The target is the bacterial hydrogenase maturation factor HypA.

Target sequence: MHELSIVSGIVESVLDFVEAREIKKVLGVRLAVGELTHLEIEQLQFCYTALVEQTAVQGSTLEVDVVPARVSCPHCLYEGLPKYWEDALSMAPVPTLQCPQCGKATEATQGHECAIKTIKYVT

Starting nanobody, numbered sequentially along the chain: EVQLVESGGGLVQPGRSLTLSCAASGSISPLDVLGWYRQAPGKQRELVAAIARGVIDYADSVKGRFTISRDNAKNSIYLQMNSLRPEDTALYYCARIARYGNPEQYWGQGTQVTVSS

Co-folded model of the target and the binder:
């Protein structure tokens, strides 16, 4: 899912929230983002800052809480963290749906989240 | 409901330019993400450029050569394609791109761009 499309919808949701209430200022929005979404956090924050300009929520910030990936292997019954892949061009490990125990495909039980957790504001 | 109509495709020589146009109708807001995708024969459809309000994103392969723009008064977007290469040959689609809270993707019928000597 493209970061611009996600943030466009987030900003619309925050504006709807503000419109329904007597809010003086929005300070920030906290977003839960799963590791398995592979979303770039800095890009999300850049899009947010740019899209809130000249709106009722300009000057507010986007904070991102990363939700760790968790998997369940139907082949060897492993449950836990997935196998991570070390990207040759990056220091950050990349989660996969590969079982760290048997190497076969797993089902994600956590890690695909993308939702607003909280909105911080002043009345 | 959203309708999208592309125009401006054609056959051009390498190094030349084209401008694609897309007229959007229906329920379109400034926060809607509009963009261009392309699909070459035997390849998957790929995002070329997207725009919402004044935020623009380009595929790496077209940065510096293509320019997306939006005219909110006409509900239209444009793709200025400069320095065209044979690799840019594809069917180009206008789209209202799916977004958080509104997963529906809308497509135009596409306009063909062929870059050949």
């Amino acid at each position: 899912m493209h970061e611009l499309s996600i943030v466009s919808g987030i900003v619309e949701s925050v504006l709807d929230f503000v419109e329904a209430r007597e809010i003086k200022k929005v300070l920030g929005v906290r977003l839960a983002v799963g590791e398995l979404t592979h979303l770039e956090i800095e890009q999300l924050q850049f899009c947010y800052t740019a899209l809130v300009e000249q709106t009722a929520v300009q000057g507010s910030t986007l904070e991102v809480d990363v939700v760790p990936a968790r998997v369940s292997c139907p082949h060897c019954l492993y449950e836990g963290l997935p196998k991570y892949w070390e990207d040759a061009l990056s220091m950050a490990p990349v989660p996969t749906l590969q079982c760290p125990q048997c190497g076969k495909a797993t089902e994600a039980t956590q890690g695909h989240e993308c939702a607003i957790k909280t909105i911080k504001y002043v009345t | 409901e959203v309708q999208l109509v592309e125009s401006g495709g054609g056959l051009v020589q390498p190094g030349r330019s084209l401008t694609l146009s897309c007229a959007a109708s229906g329920s379109i807001s400034p926060l809607d993400v509009l963009g261009w995708y392309r699909q070459a024969p035997g390849k998957q459809r790929e995002l070329v450029a997207a725009i919402a309000r004044g935020v623009i994103d380009y595929a790496d392969s077209v940065k510096g050569r293509f320019t997306i723009s939006r005219d909110n008064a006409k509900n239209s977007i444009y793709l200025q394609m400069n320095s065209l290469r044979p690799e840019d040959t594809a069917l180009y689609y206008c789209a209202r791109i799916a977004r958080y809270g509104n997963p529906e993707q809308y497509w135009g019928q596409g306009t063909q761009v062929t870059v050949s000597s």

All structures and binding effects here are computed estimates that only experiments could confirm.

## Candidate 1: Leu31→Gln

The starting design is the first reference, and it has no reliable pose on the target, so the contacts of its CDR1 residue Leu31 are unknown. The Leu31→Gln variant is predicted to bind less tightly. Its pose is also uncertain, leaving the result unexplained.

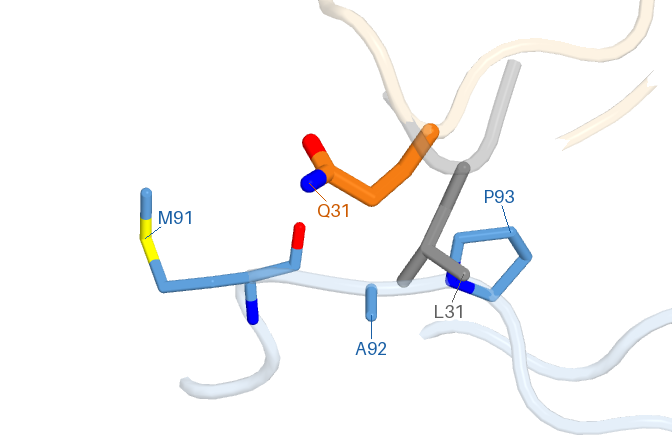
Leu31→Gln near target Met91, Ala92 and Pro93, with the old binder laid onto the new pose (old side chain gray, new one orange, target residues blue). Here and below, any dashes link polar atoms that lie close in one sampled model; the discussion ignores those that don't recur across predictions.

## Candidate 2: Ala98→Leu

Ala98→Leu enlarges a CDR3 side chain with no known partner. In this variant, the computed interaction is weakened. No dependable pose emerges to show whether the added bulk is responsible.

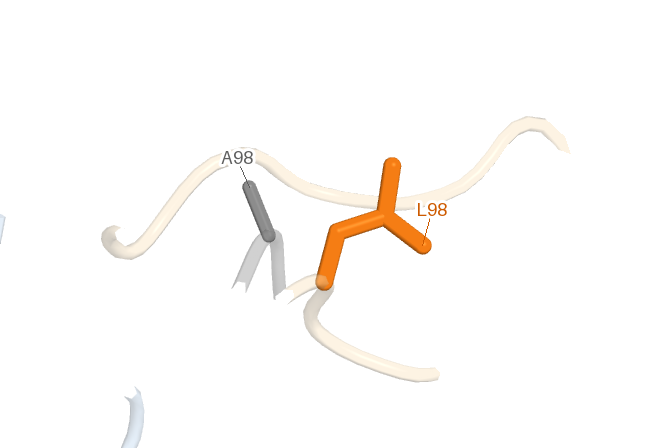
Ala98→Leu, with no target residue close enough to draw.

## Candidate 3: Ala52→Met

Ala52→Met puts a long, flexible side chain into CDR2, where contacts are likewise undefined. The substitution is expected to impair binding. The binder's placement remains too doubtful to suggest why.

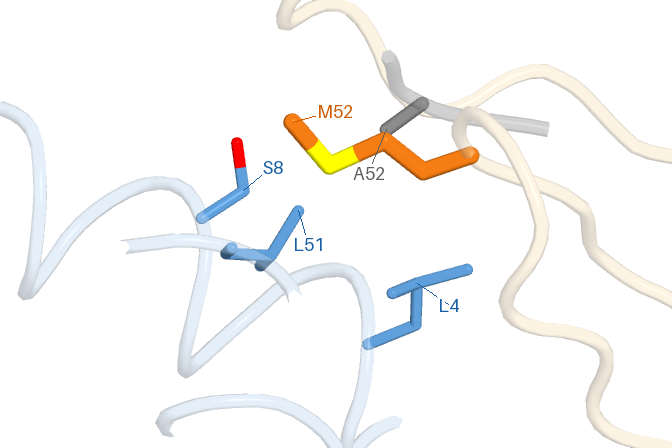
Ala52→Met with target Leu4, Ser8 and Leu51.

## Candidate 4: Arg53→Ala/Arg99→Trp

Here Arg53→Ala/Arg99→Trp removes positive charges from CDR2 and CDR3, neither with an assignable partner. Predicted binding is diminished. The pose stays unresolved, and the effects of the two substitutions cannot be separated.

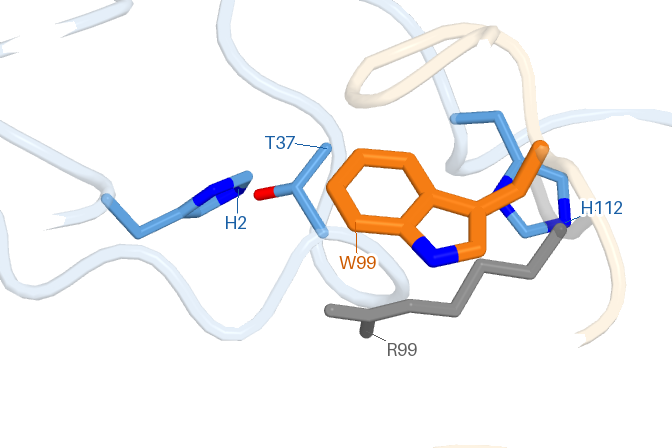
Arg99→Trp near target His2, Thr37 and His112, with the old binder laid onto the new pose.

## Candidate 5: Asn102→Arg

Consider Asn102→Arg, at a CDR3 position with no established contacts. Relative to the reference, modelled affinity is raised. The binder now has an interpretable pose, in which Arg102 forms a salt bridge with target Glu12. A long, positive side chain plausibly suits this acidic spot on the target helix. This candidate becomes the reference.

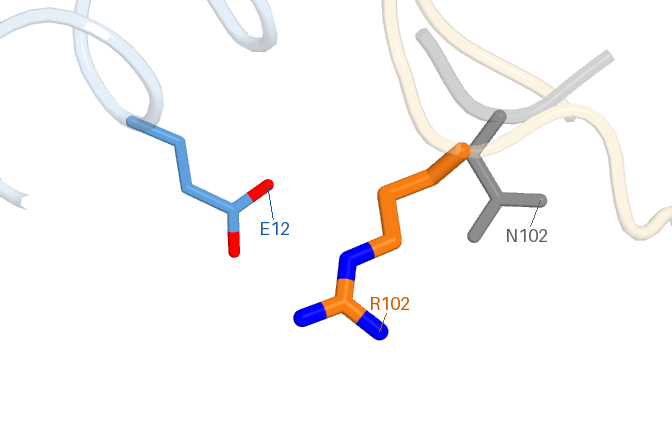
Asn102→Arg with target Glu12.

## Candidate 6: Arg53→Lys/Asp57→Met

In CDR2, Arg53 rests against target Leu51 and hydrogen-bonds to the Glu53 backbone, while Asp57 touches target Met1 and hydrogen-bonds to its backbone. For the binder carrying Arg53→Lys/Asp57→Met, predicted association is strongly favored over the reference.

Lys53 keeps the arginine's contacts and adds a hydrogen bond to the backbone of target Leu51. Met57 lies against target His2 and Leu4, while framework Leu47 loses target Met1. Lysine may fit the backbone carbonyls better, and methionine offers nonpolar surface, but this comparison isolates neither. Both are carried forward.

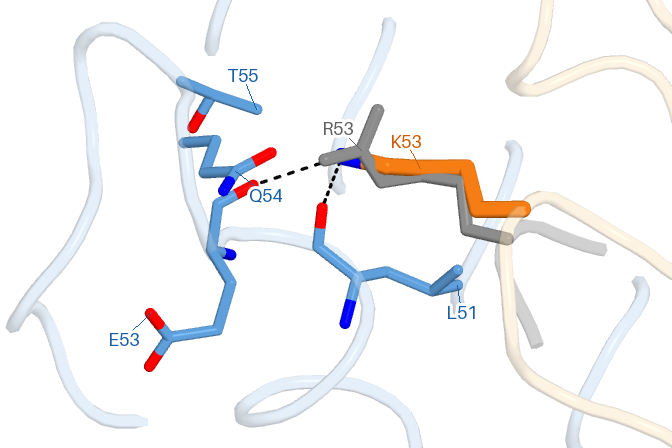
Arg53→Lys with target Leu51, Glu53, Gln54 and Thr55.

## Candidate 7: Asp32→Ser

Asp32 in CDR1 only grazes target Ser8. The Asp32→Ser variant is predicted to bind more tightly and becomes the reference.

Ser32 makes no lasting target contact. However, binder Arg99 now touches and hydrogen-bonds to target Ser8, and binder Leu47 meets target His2. The benefit therefore seems indirect: removing a carboxylate may free Arg99 to engage the helix, or ease repulsion from the acidic target surface.

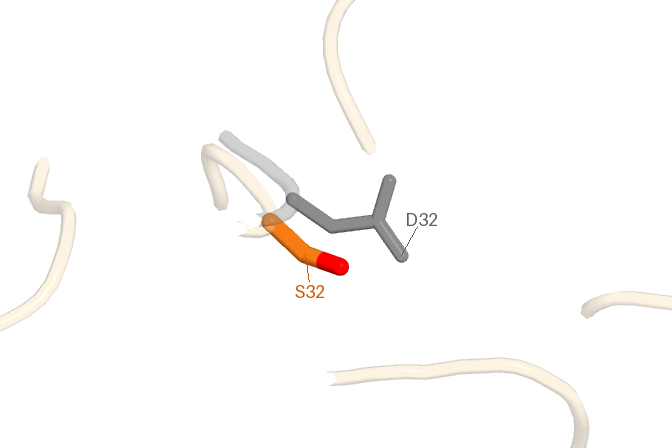
Asp32→Ser, with no target residue close enough to draw.

## Candidate 8: Met57→Asp/Arg99→Thr

Met57 covers target His2 and Leu4. Arg99 lies along target Ser5 and Ser8, hydrogen-bonds to Ser8 and forms a salt bridge with Glu12. In the Met57→Asp/Arg99→Thr variant, the modelled interaction is weakened.

Asp57 finds no stable partner. Thr99 still touches target Ser5 and hydrogen-bonds to Glu12, but gives up Ser8 and the charge pairing. Binder Leu47 and Val55 lose target His2 and Leu51, respectively, and binder Tyr100 loses its backbone hydrogen bond with target Ser5. Either substitution could contribute to this loosening.

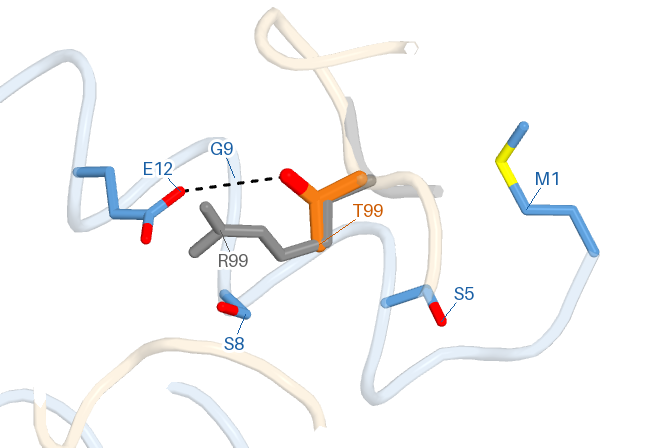
Arg99→Thr with target Met1, Ser5, Ser8, Gly9 and Glu12.

## Candidate 9: Met57→Asp

Met57→Asp alone again replaces the side chain lying on target His2 and Leu4. It has essentially no effect on predicted binding, and the reference keeps Met57.

Asp57 touches target Met1 and hydrogen-bonds to its backbone, while binder Leu47 shifts from target His2 to Met1. One set of contacts apparently compensates for the other. By inference, position 99 matters more in candidate 8, and position 53 in candidate 6.

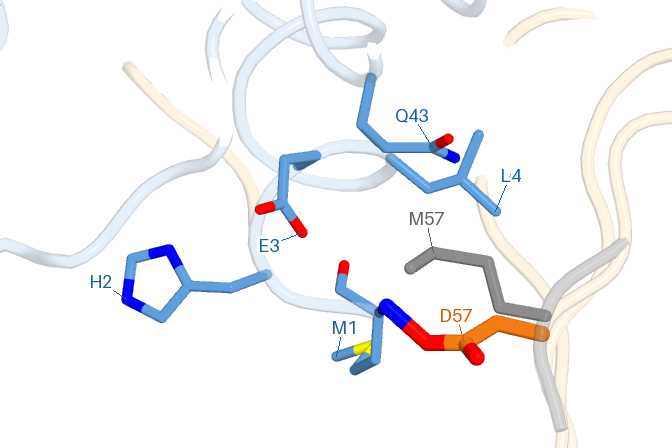
Met57→Asp with target Met1, His2, Glu3, Leu4 and Gln43.

## Candidate 10: Tyr100→Val

Here Tyr100→Val is examined. This CDR3 tyrosine nestles against Ile6, Gly9 and Ile10 of the target helix and Cys114, Ala115 and Ile116 of a target strand. It also hydrogen-bonds to the Ile116 backbone and pairs backbone to backbone with target Ser5. Computed binding is greatly diminished by the substitution.

Val100 retains only target Ile6, and binder Leu47 loses target His2. Valine is probably too short to span helix and strand, and it has no hydroxyl for hydrogen bonding.

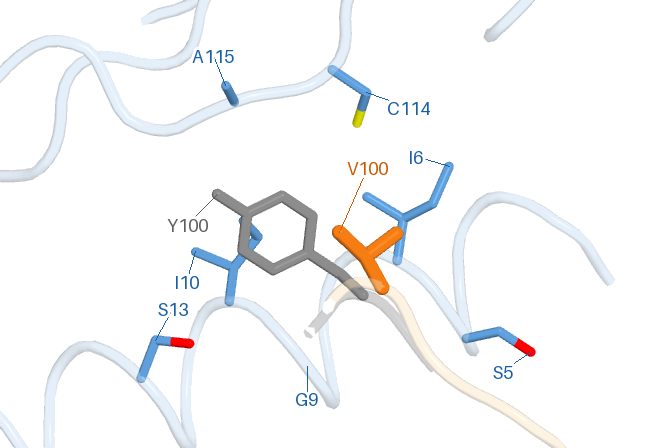
Tyr100→Val with target Ser5, Ile6, Gly9, Ile10, Cys114 and Ala115.

## Candidate 11: Val55→Ile/Arg99→Ser

Consider Val55→Ile/Arg99→Ser. Val55 in CDR2 touches target Leu4 and Leu51, while Arg99 engages target Ser5, Ser8 and Glu12. Relative to the reference, predicted affinity is lowered.

Ile55 keeps both leucines and also reaches target Cys47 and Ala50. Ser99 holds only target Ser5, and binder Leu47 loses target His2. The missing arginine contacts may outweigh the added packing, although the isoleucine's own effect is unknown.

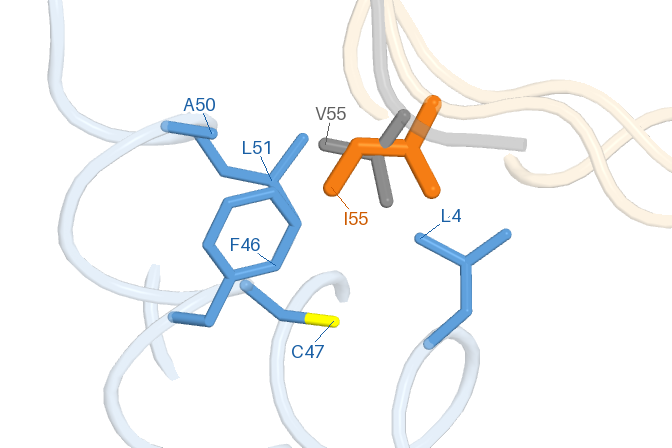
Val55→Ile with target Leu4, Phe46, Cys47, Ala50 and Leu51.

## Candidate 12: Arg99→Leu

Arg99→Leu changes only the arginine that lies on target Ser5 and bonds to Ser8 and Glu12. For this binder, modelled association is strongly disfavored relative to the reference.

Leu99 sits against target Ser5 and Gly9, but its side chain can form neither a hydrogen bond nor a salt bridge. With no contact changes elsewhere, this suggests that nonpolar packing cannot replace the arginine's polar interactions.

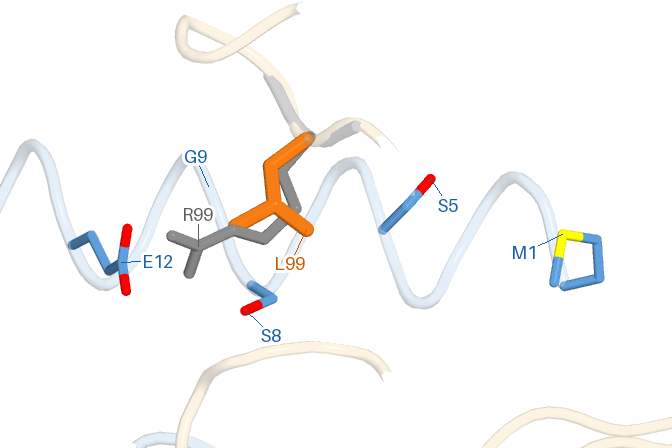
Arg99→Leu with target Met1, Ser5, Ser8, Gly9 and Glu12.

## Candidate 13: Lys53→Asn

Lys53 hydrogen-bonds to the backbones of target Leu51 and Glu53 and leans on Leu51. The Lys53→Asn variant is expected to bind less tightly than the reference.

Asn53 preserves the hydrogen bonds but loses the packing, and binder Leu31 also parts from target Leu51. Binder Leu47 and Met57 trade target His2 for Met1, while binder Val55 gains target Ala50. Poorer coverage of Leu51 is a likely cost of the shorter side chain.

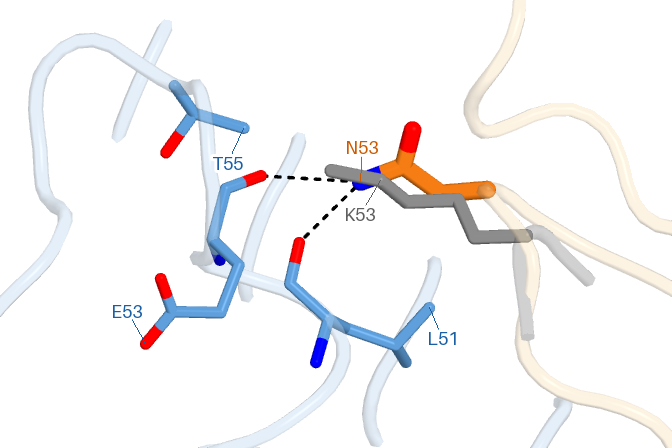
Lys53→Asn with target Leu51, Glu53 and Thr55.

## Candidate 14: Ser29→Asn/Tyr100→Ile

Ser29 in CDR1 just brushes target Glu12, while Tyr100 spans the target's helix and strand. In the Ser29→Asn/Tyr100→Ile variant, the predicted interaction is greatly weakened.

Asn29 hydrogen-bonds to target Glu12, but Ile100 touches only target Ile10. Binder Val55 and Arg99 gain target Ala50 and Gly9, respectively, while Arg102 loses a salt bridge that the reference makes with target Asp16. Given the valine result, removal of the tyrosine is the likelier cause.

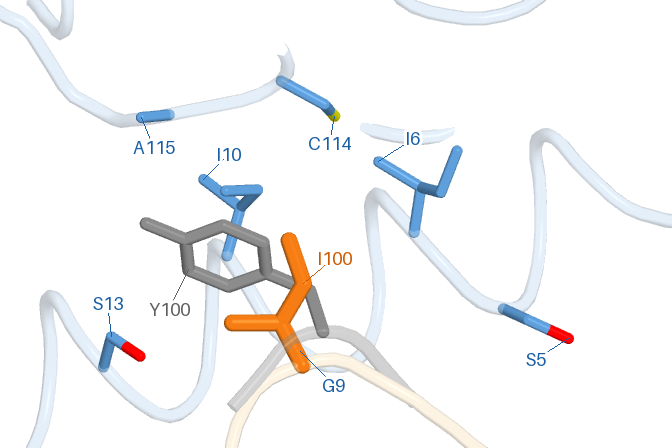
Tyr100→Ile with target Ser5, Ile6, Gly9, Ile10, Cys114 and Ala115.

## Candidate 15: Lys53→His

Lys53→His puts a ring in place of the flexible chain that engages target Leu51 and Glu53. The substitution impairs computed binding.

His53 still touches target Leu51 and bonds to the Glu53 backbone, but lacks the hydrogen bond to Leu51. Binder Leu47 also loses target His2. Lysine's advantage may lie in combining packing with bonds to both backbones, which arginine, asparagine and histidine achieve only in part.

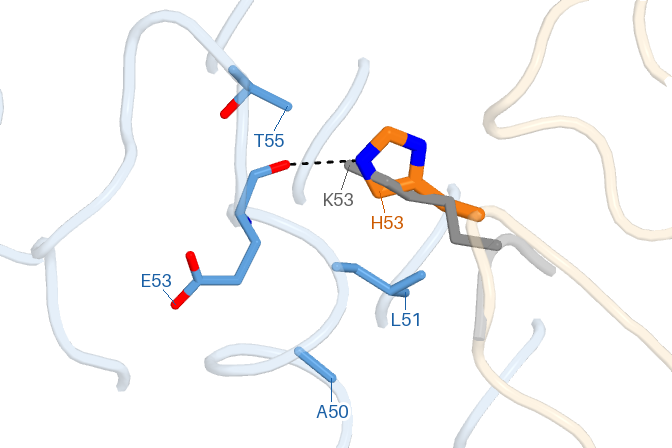
Lys53→His with target Ala50, Leu51, Glu53 and Thr55.

## Candidate 16: Ile97→Arg/Ala98→Gly

Here Ile97→Arg/Ala98→Gly alters CDR3 residues that each make only glancing contact with target Ser5. Predicted binding is sharply diminished.

Arg97 still scarcely reaches Ser5, and Gly98 has no persistent contact. Binder Arg99 loses its packing against target Ser5 and its hydrogen bond to Ser8. Binder Met57 loses target His2, though Tyr100 gains target Asp16. The original pair may help shape CDR3, which a new charge or a flexible glycine could disturb.

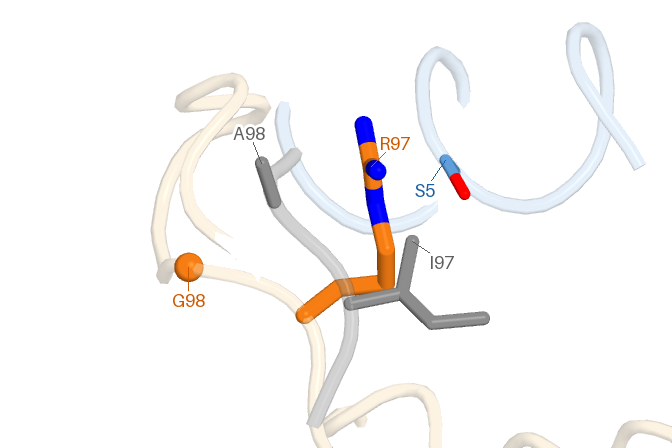
Ile97→Arg/Ala98→Gly with target Ser5.

## The overall best design

Candidate 7, carrying Asp32→Ser/Arg53→Lys/Asp57→Met/Asn102→Arg, ranks highest. It is predicted to bind far better than the start, with moderate confidence in the modelled interface.

Final sequence: EVQLVESGGGLVQPGRSLTLSCAASGSISPLSVLGWYRQAPGKQRELVAAIAKGVIMYADSVKGRFTISRDNAKNSIYLQMNSLRPEDTALYYCARIARYGRPEQYWGQGTQVTVSS

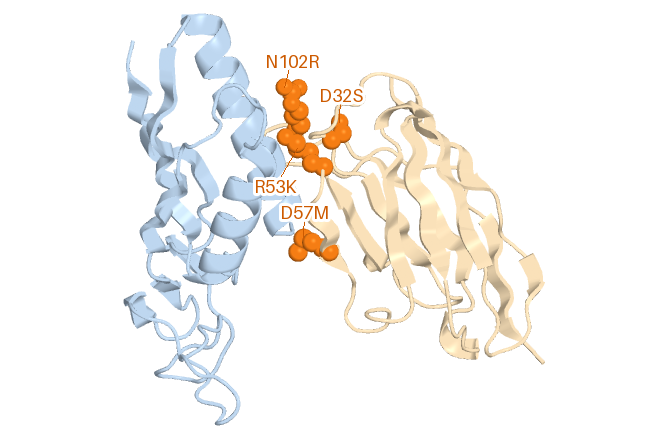
The final complex, with the target pale blue, the binder pale orange and side chains that differ from the start as orange spheres.

## What HypA wants from a binder

The predictions favor a CDR3 anchored on the target's N-terminal helix. Tyrosine at 100 bridges that helix and the neighboring strand, while arginines at 99 and 102 pair with target Glu12, the latter also reaching Asp16.

In CDR2, they favor lysine at 53, which both covers target Leu51 and hydrogen-bonds to the nearby backbone. Binder Leu31, Val33, Ala52 and Val55 supply nonpolar surface around target Leu4 and Leu51. Position 57 accepts methionine or aspartate, and neutral serine is preferred to aspartate at 32.

The predictions most strongly disfavor a branched aliphatic residue in place of Tyr100, leucine in place of Arg99, and the combination Ile97→Arg/Ala98→Gly, which alters the loop just before these anchors.